Computational mutation trials of a 69-residue minibinder against an Actinomycetes ester cyclase

A single glutamate stands out in the target site studied here: it is the only acidic residue in a patch made mostly of nonpolar side chains, with two arginines nearby. The target is an ester cyclase from Actinomycetes, and the binder is a 69-residue minibinder. All structures and binding outcomes below were generated by a structure prediction model; none was measured.

Target sequence (ester cyclase): MRTFEVRPGHVPYLPGLTLPGAVVTRFLALVQVTGDADAAQRLMSGIVIFHDVTGFLPRTARRTPSDYAGTLRSQLDALGDSRLVVTELLCDGDHVFVRWRRHGRHRGPINGHPPTGLPLTEMGSTTFRVAEGRIVEVWLQDDRAGLAAQLERNRTVAQVAMEQLSPLTAA

Starting binder sequence: MPSPEVKRRAREAGVALDVFLDYLEDNPDATKREARRKLKKHLKKYGFSVSDLSPEDREKFEKAIEKYR

Predicted starting complex, target first:
């Protein structure tokens, strides 16, 4: 399957998908890149089990569609001009695997870092389980160490630029 | 009274219809006859027939193509 950019609100027709694959493709275009809570209610189960790997221990949480959509809206506000690119989408039964990259600019607070306006790239993969035409379980693995390194590098770049522009610090 | 399996099948057929309706929005020159034929092929691809659609979903489809020739 070819690499494609996920355009908000535009669901591409991808031949060869299972029905779960089609559900996830709709979810990416109508929810993941928009934060649309109504679309989330239609495409996700009332309770979705999220498995997330963070720091030292994996975490599992129960999320509602509206709670998840709210999280997405916050992330989209913080990562301006964001573009989501799917580099791989694989279907096996009721499971769908997506390898992705998300590009954007640091416009709001991310992981305790105030915005720098500089580019950020997030990379990861997500596996979805679909039942009865709705997402019921999600496994998220993203490169948080890589993002943290970018945030720290960008903080240093922004600090150096501010020091060069400030007459008071030069004196 | 429908079994859990029958209910799941109707729900999944409805999702397949929603996928088809997204495609149909990108093809505004379709006729009603062509849209119905394409829907049958689309549903069959996922293992469904029009009879798997709920009455509500069948009405949704007919409403969506009402504007077509």
């Amino acid at each position: 399957m070819r690499t494609f950019e996920v355009r908000p609100g535009h669901v591409p027709y991808l031949p060869g998908l299972t029905l779960p694959g089609a559900v996830v493709t709709r979810f990416l275009a109508l929810v993941q890149v928009t934060g649309d809570a109504d679309a989330a209610q239609r495409l996700m189960s009332g309770i979705v089990i999220f498995h997330d790997v963070t720091g030292f221990l994996p975490r599992t949480a129960r999320r509602t569609p509206s709670d998840y959509a709210g999280t997405l809206r916050s992330q989209l506000d913080a990562l301006g001009d964001s573009r989501l690119v799917v580099t791989e989408l694989l279907c096996d039964g009721d499971h769908v695997f997506v390898r992705w990259r998300r590009h954007g600019r640091h416009r709001g607070p991310i992981n305790g870092h105030p915005p720098t306006g500089l580019p950020l790239t997030e990379m990861g993969s997500t596996t979805f389980r679909v039942a009865e035409g709705r997402i019921v379980e999600v496994w998220l693995q993203d490169d948080r160490a890589g993002l943290a390194a970018q945030l720290e590098r960008n903080r240093t770049v922004a600090q150096v630029a501010m020091e060069q522009l400030s007459p008071l610090t030069a004196a | 009274m429908p079994s859990p399996e029958v209910k799941r099948r109707a729900r999944e057929a409805g999702v397949a219809l929603d996928v088809f309706l997204d495609y149909l929005e990108d093809n505004p020159d379709a006729t009603k006859r062509e849209a119905r034929r394409k829907l049958k092929k689309h549903l069959k691809k996922y293992g469904f027939s029009v009879s798997d659609l709920s009455p509500e979903d069948r009405e949704k489809f007919e409403k969506a193509i009402e504007k077509y020739r």

The glutamate is target Glu132, in a loop beside Gly133 and close to Arg134. Target helices supply Leu19, Ala22, Val23 and Arg26, and further loop residues, among them Val11, Pro12, Tyr13 and Thr18, complete the site. Most of the starting binder's contacts come from its first helix. There, Arg8, Arg11 and Glu12 meet Glu132, Val15 rests against Leu19 and Gly133, Val19 touches Ala22, and Asp22 forms a salt bridge with Arg26. From the second helix, Lys45 hydrogen-bonds to Tyr13 and Tyr46 covers Thr18 and Leu19; Phe48, in the loop that follows, also reaches Leu19. Each trial is made on the best design so far, called the current lead, and is compared with it.

Trial 1. With Arg11Leu, predicted binding comes out weaker than for the current lead, and the mutation is not kept. Arg11, on the first helix, lies against target Glu132 and forms a salt bridge with it, although it also sits near the like-charged Arg134. The model finds no dependable placement for the leucine variant, so its new contacts cannot be read. A likely reason for the loss is that leucine has no charge with which to pair with the glutamate.

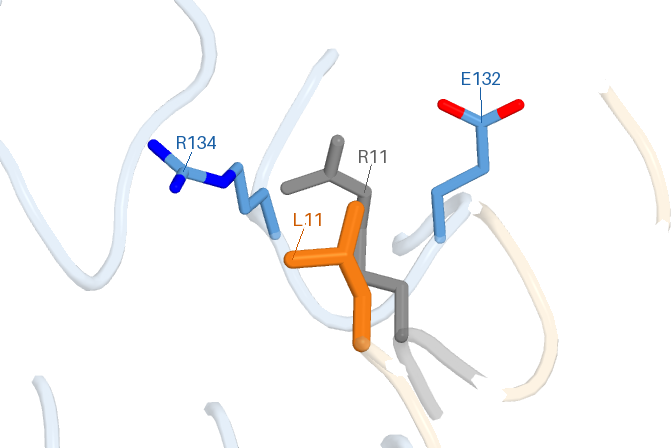
Close-up of Arg11Leu with target residues Glu132 and Arg134, showing the old side chain in gray, the new one in orange and the target's residues in blue. Each close-up shows one of several predicted models, with close polar atoms joined by dashes; the text counts only contacts that most of the models share.

Trial 2. Variant Val15Arg on the binder; predicted affinity is strongly decreased relative to the current lead, which stays unchanged. Val15 is in the middle of the first helix, where it touches target Leu19 and Gly133. With arginine there, the predicted complex is too uncertain to show where the side chain goes. The probable problem is a long, charged group placed where a small nonpolar one had met a leucine.

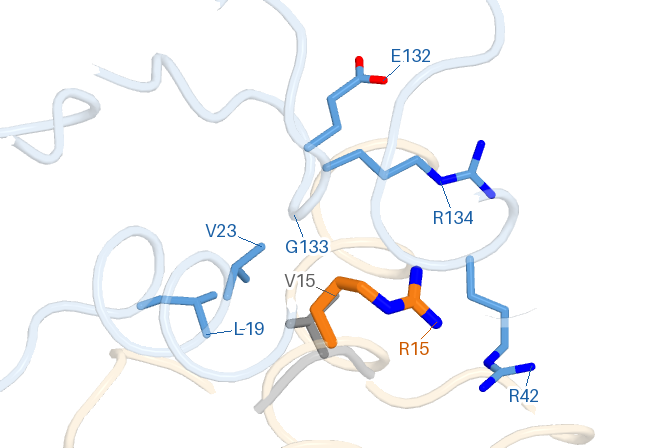
Close-up of Val15Arg with target residues Leu19, Val23, Arg42, Glu132, Gly133 and Arg134.

Trial 3. When introduced into this binder, Asp18Tyr is predicted to impair binding to the target severely, so aspartate is retained. Asp18 has only a marginal contact with target Arg26 in the current lead. The tyrosine variant yields no reliable arrangement at the interface. The change removes a negative charge close to an arginine and adds a bulky ring, and either could plausibly contribute to the loss.

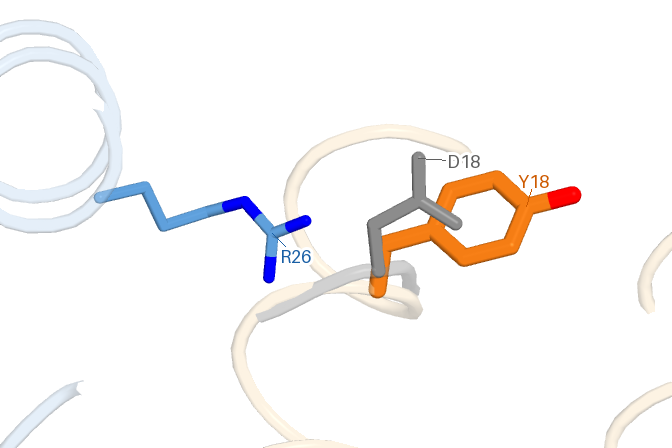
Close-up of Asp18Tyr with target residue Arg26.

Trial 4. If we introduce Val19Phe, what we should see, according to the prediction, is steady binding, about equal to that of the current lead; the mutation is not carried forward. Val19 touches only target Ala22, whereas the phenylalanine spreads over Leu19, Ala22, Val23 and Arg26. Elsewhere, binder Asp22 loses its contact with target Val11. The larger aromatic surface may be offset by that loss, but the contacts alone do not settle the matter.

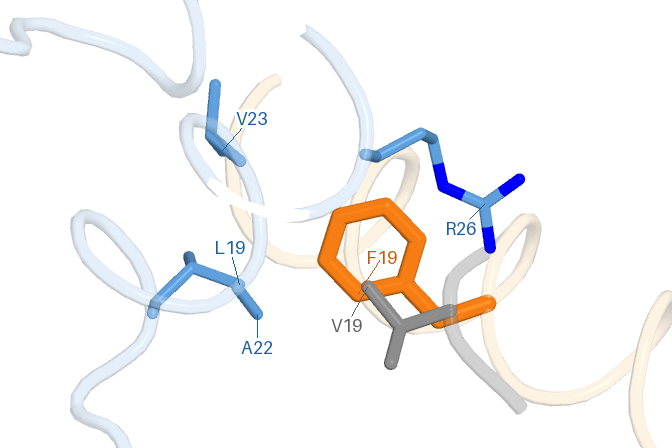
Close-up of Val19Phe with target residues Leu19, Ala22, Val23 and Arg26.

Trial 5. With Asp18Leu, binding is predicted to come out far weaker than for the current lead, and the mutation is dropped. This is the same first-helix position as in Trial 3, with its slight contact to target Arg26. Again the model gives no trustworthy pose for the variant. Leucine is nonpolar and lacks tyrosine's ring, yet it fares badly too; what the two replacements share is the loss of aspartate's negative charge near Arg26, which is the likelier common cause.

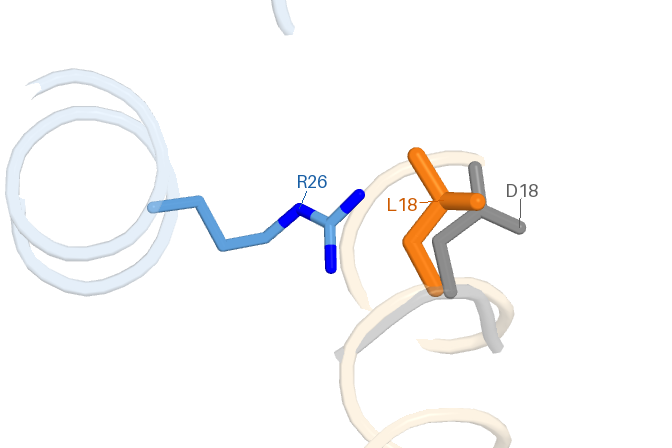
Close-up of Asp18Leu, laid onto the earlier design's pose, with target residue Arg26.

Trial 6. Variant Arg8Val on the binder; predicted affinity is greatly increased relative to the current lead, and the design carrying Val8 becomes the new lead. Arg8, near the start of the first helix, rested against target Glu132, and the shorter valine still does. Around it, the Arg11 side chain exchanges its salt bridge with Glu132 for a hydrogen bond to that residue's backbone, and Val19 gains Tyr13. Val15 loses Gly133, and Tyr46 loses Thr18. With gains and losses this mixed, the contacts do not explain so large an improvement.

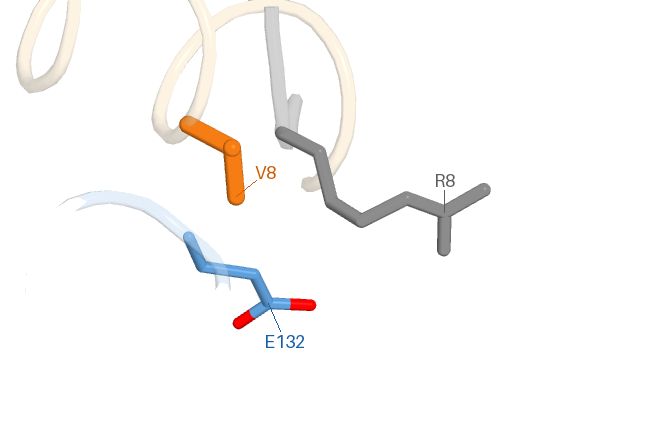
Close-up of Arg8Val with target residue Glu132.

Trial 7. When introduced into this binder, Phe48Arg is predicted to impair binding to the target, and the current lead stands. Phe48 lies in the loop after the second helix and makes a light contact with target Leu19. Arginine holds no lasting contact with the target, though Arg11 gains one with Gly133. The loss is plausibly one of chemical match, since a charged side chain suits a leucine less well than an aromatic ring does.

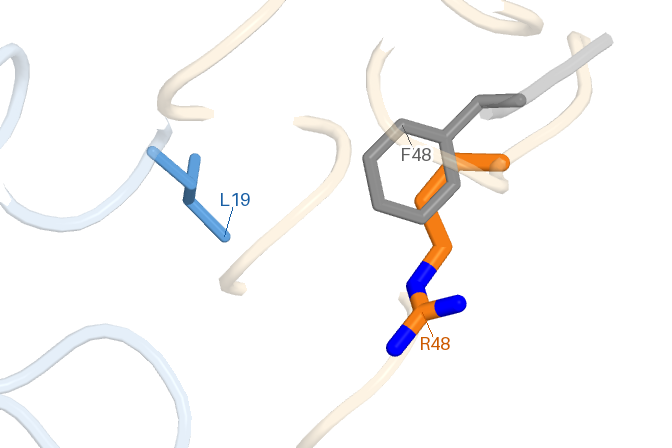
Close-up of Phe48Arg with target residue Leu19.

Trial 8. If we introduce Arg11Ser, what we should see, according to the prediction, is much looser binding; arginine therefore stays. In the current lead, the Arg11 side chain hydrogen-bonds to the backbone of target Glu132 and lies against Arg134, despite their like charges. The serine variant has no well-defined pose. Serine is polar but short and uncharged, so it probably cannot replace what arginine does here. Leucine, tried earlier at this position, also lacked the charge.

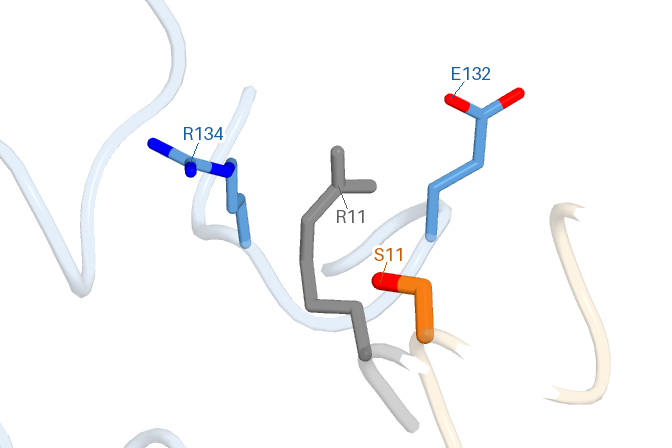
Close-up of Arg11Ser with target residues Glu132 and Arg134.

Trial 9. With Val19Ile, predicted binding comes out far weaker than for the current lead, so valine is kept. Val19 touches target Tyr13; isoleucine keeps that contact and adds Ala22. By contact alone this looks like a modest gain, and the two side chains are chemically similar. The contacts therefore do not explain the result.

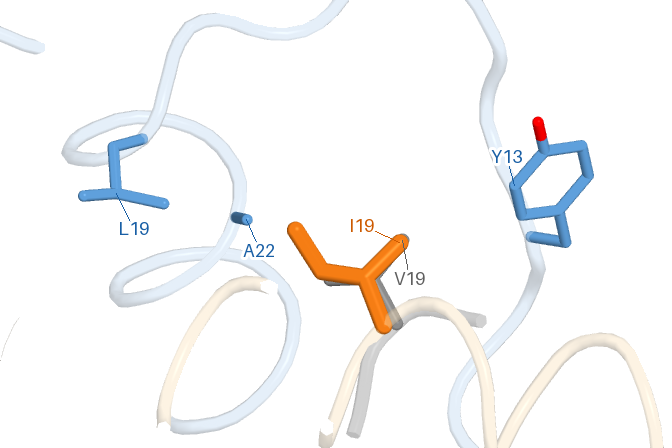
Close-up of Val19Ile with target residues Tyr13, Leu19 and Ala22.

Trial 10. Variant Glu12Val on the binder; predicted affinity is decreased relative to the current lead, which is left as it was. Glu12 sits on the first helix against target Leu19 and Glu132, and valine keeps only Glu132. The neighbors shift as well: Val15 loses Leu19 and Val23, and Val19 trades Tyr13 for Ala22, while the backbone of Asp18 gains a hydrogen bond to Arg26. The shorter side chain probably covers less of Leu19, and the lost Val15 contacts fit the weaker prediction.

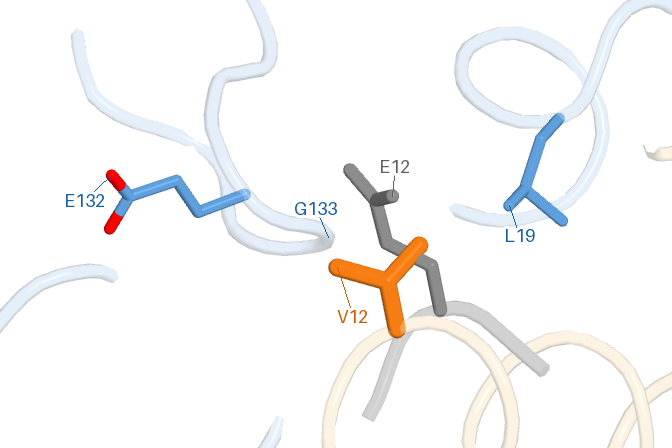
Close-up of Glu12Val with target residues Leu19, Glu132 and Gly133.

Trial 11. When introduced into this binder, Ala16Ser is predicted to impair binding to the target severely, and alanine remains. Ala16 only grazes target Leu19, and serine does the same. Nearby, Arg11 returns from its backbone hydrogen bond to a salt bridge with Glu132, Val15 swaps Val23 for Gly133, and Val19 swaps Tyr13 for Ala22. Serine adds a polar hydroxyl beside a leucine, which may be unfavorable, but these contacts do not account for the size of the drop.

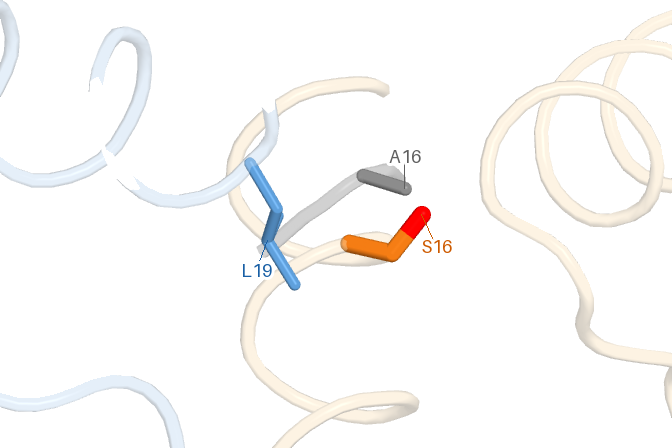
Close-up of Ala16Ser with target residue Leu19.

Trial 12. If we introduce Val8Leu, what we should see, according to the prediction, is much looser binding, so Val8 stays in the lead. Both side chains are nonpolar, and both rest against target Glu132. The differences lie elsewhere: Glu12 loses Leu19, Val15 loses Val23 and Asp18 loses Arg26, while Val15 gains Gly133, Val19 gains Ala22 and Tyr46 gains Thr18. The extra bulk of leucine may disturb how the helix sits, though this is only an inference.

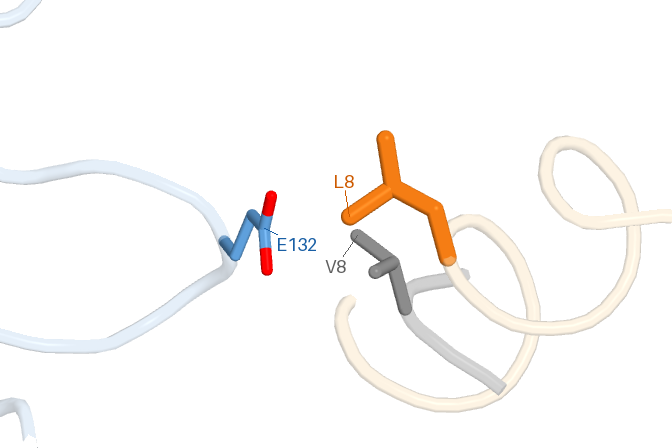
Close-up of Val8Leu with target residue Glu132.

Trial 13. With Val15Trp, binding is predicted to come out far weaker than for the current lead, and the mutation is rejected. Val15 now touches target Leu19 and Val23, both nonpolar. Tryptophan is largely nonpolar too, yet the model cannot place the variant with any certainty. Size is the likely obstacle, as the space that holds a valine may not admit a large double ring.

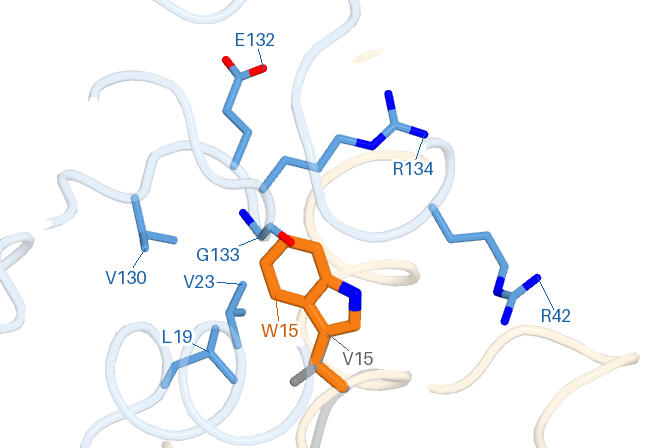
Close-up of Val15Trp, laid onto the earlier design's pose, with target residues Leu19, Val23, Arg42, Val130, Glu132, Gly133 and Arg134.

Trial 14. Variant Tyr23His on the binder; predicted affinity is increased relative to the current lead, and the design with His23 takes its place. Tyr23, toward the end of the first helix, rests against target Tyr13. Histidine keeps that contact and adds Pro12, while Val19 gives up its own contact with Tyr13. The smaller ring is still aromatic, which plausibly lets it suit both loop residues.

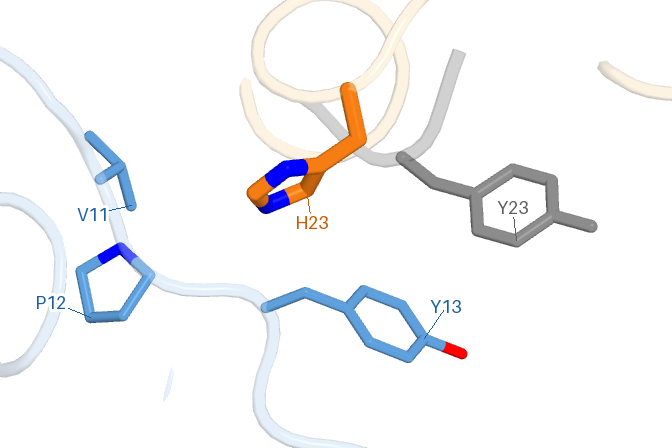
Close-up of Tyr23His with target residues Val11, Pro12 and Tyr13.

Trial 15. When introduced into this binder, Tyr46Trp is predicted to have almost no effect on binding to the target, and the lead does not change. Tyr46, on the second helix, touches target Leu19. Tryptophan reaches Thr18, Leu19 and Ala22, but Phe48 loses its contact with Leu19. The wider aromatic surface may simply make up for the contact lost next to it.

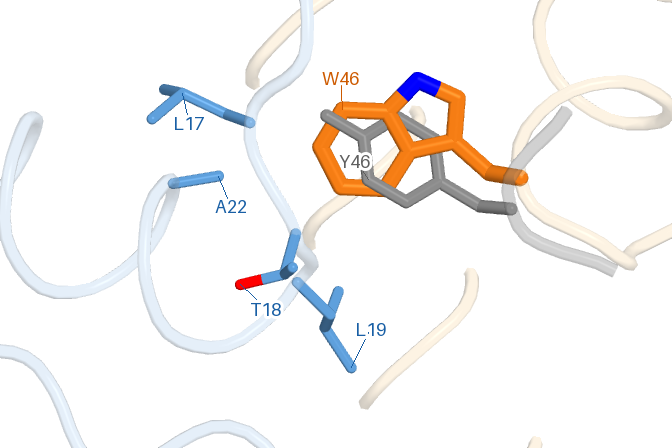
Close-up of Tyr46Trp with target residues Leu17, Thr18, Leu19 and Ala22.

Trial 16. If we introduce Val15Lys, what we should see, according to the prediction, is much looser binding, and valine is kept once more. Val15 still lies against target Leu19 and Val23. The lysine variant gives no interface that can be read with confidence. A long, charged side chain is probably a poor partner for these two nonpolar residues, in line with the arginine result at the same position.

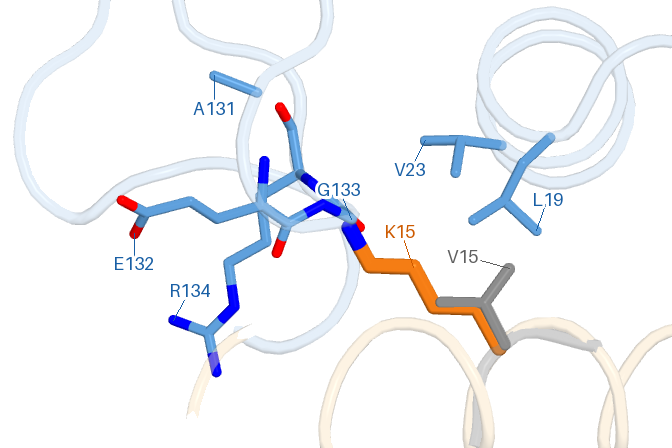
Close-up of Val15Lys, laid onto the earlier design's pose, with target residues Leu19, Val23, Ala131, Glu132, Gly133 and Arg134.

The best design overall is therefore the lead from Trial 14, which differs from the starting binder by Arg8Val and Tyr23His. Its binding is predicted to be far stronger than the starting design's, and its modelled interface is confident.

Final binder sequence: MPSPEVKVRAREAGVALDVFLDHLEDNPDATKREARRKLKKHLKKYGFSVSDLSPEDREKFEKAIEKYR

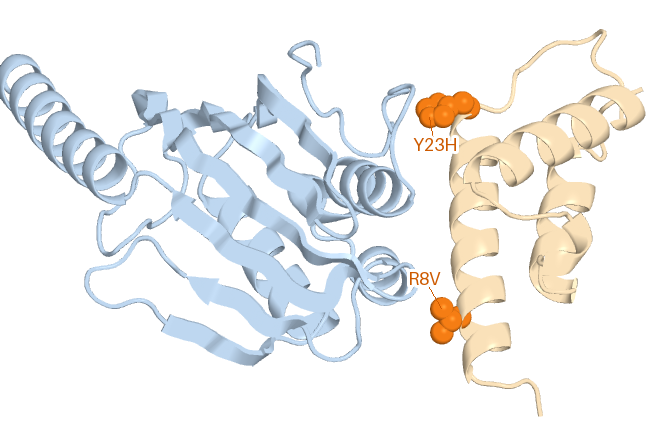
The whole final complex, with the target in pale blue, the binder in pale orange and the side chains that differ from the start shown as orange spheres.

What this target wants from a binder, as far as the predictions show, is a first helix with small nonpolar side chains at its center and charged ones in a few set places. Position 15, against target Leu19 and Val23, favors valine; arginine, lysine and tryptophan all fare far worse, so both charge and bulk are best avoided. Position 16 favors alanine over serine. Position 8, beside Glu132, favors valine over both arginine and leucine, for reasons the contacts leave open.

Charge matters near the target's own charged residues. Position 11 favors arginine, which can engage Glu132 even with Arg134 close by; leucine and serine both weaken the prediction. Position 18 favors aspartate, which forms a salt bridge with Arg26 in the final model, and neither tyrosine nor leucine replaces it. Asp22 also pairs with Arg26, but no substitution tests it. Glutamate is preferred to valine at position 12, where it touches both Leu19 and Glu132.

Aromatic side chains suit the edges of the site. Histidine is favored over tyrosine at position 23, next to Pro12 and Tyr13. Tyrosine and tryptophan are about equal at position 46, and phenylalanine is preferred to arginine at position 48, both near Leu19. Position 19 is less clear: phenylalanine matches valine in the starting design, while isoleucine is far worse in a later lead, so the two results are not directly comparable. As Trials 9 and 11 show, gaining or keeping a contact does not ensure a better prediction.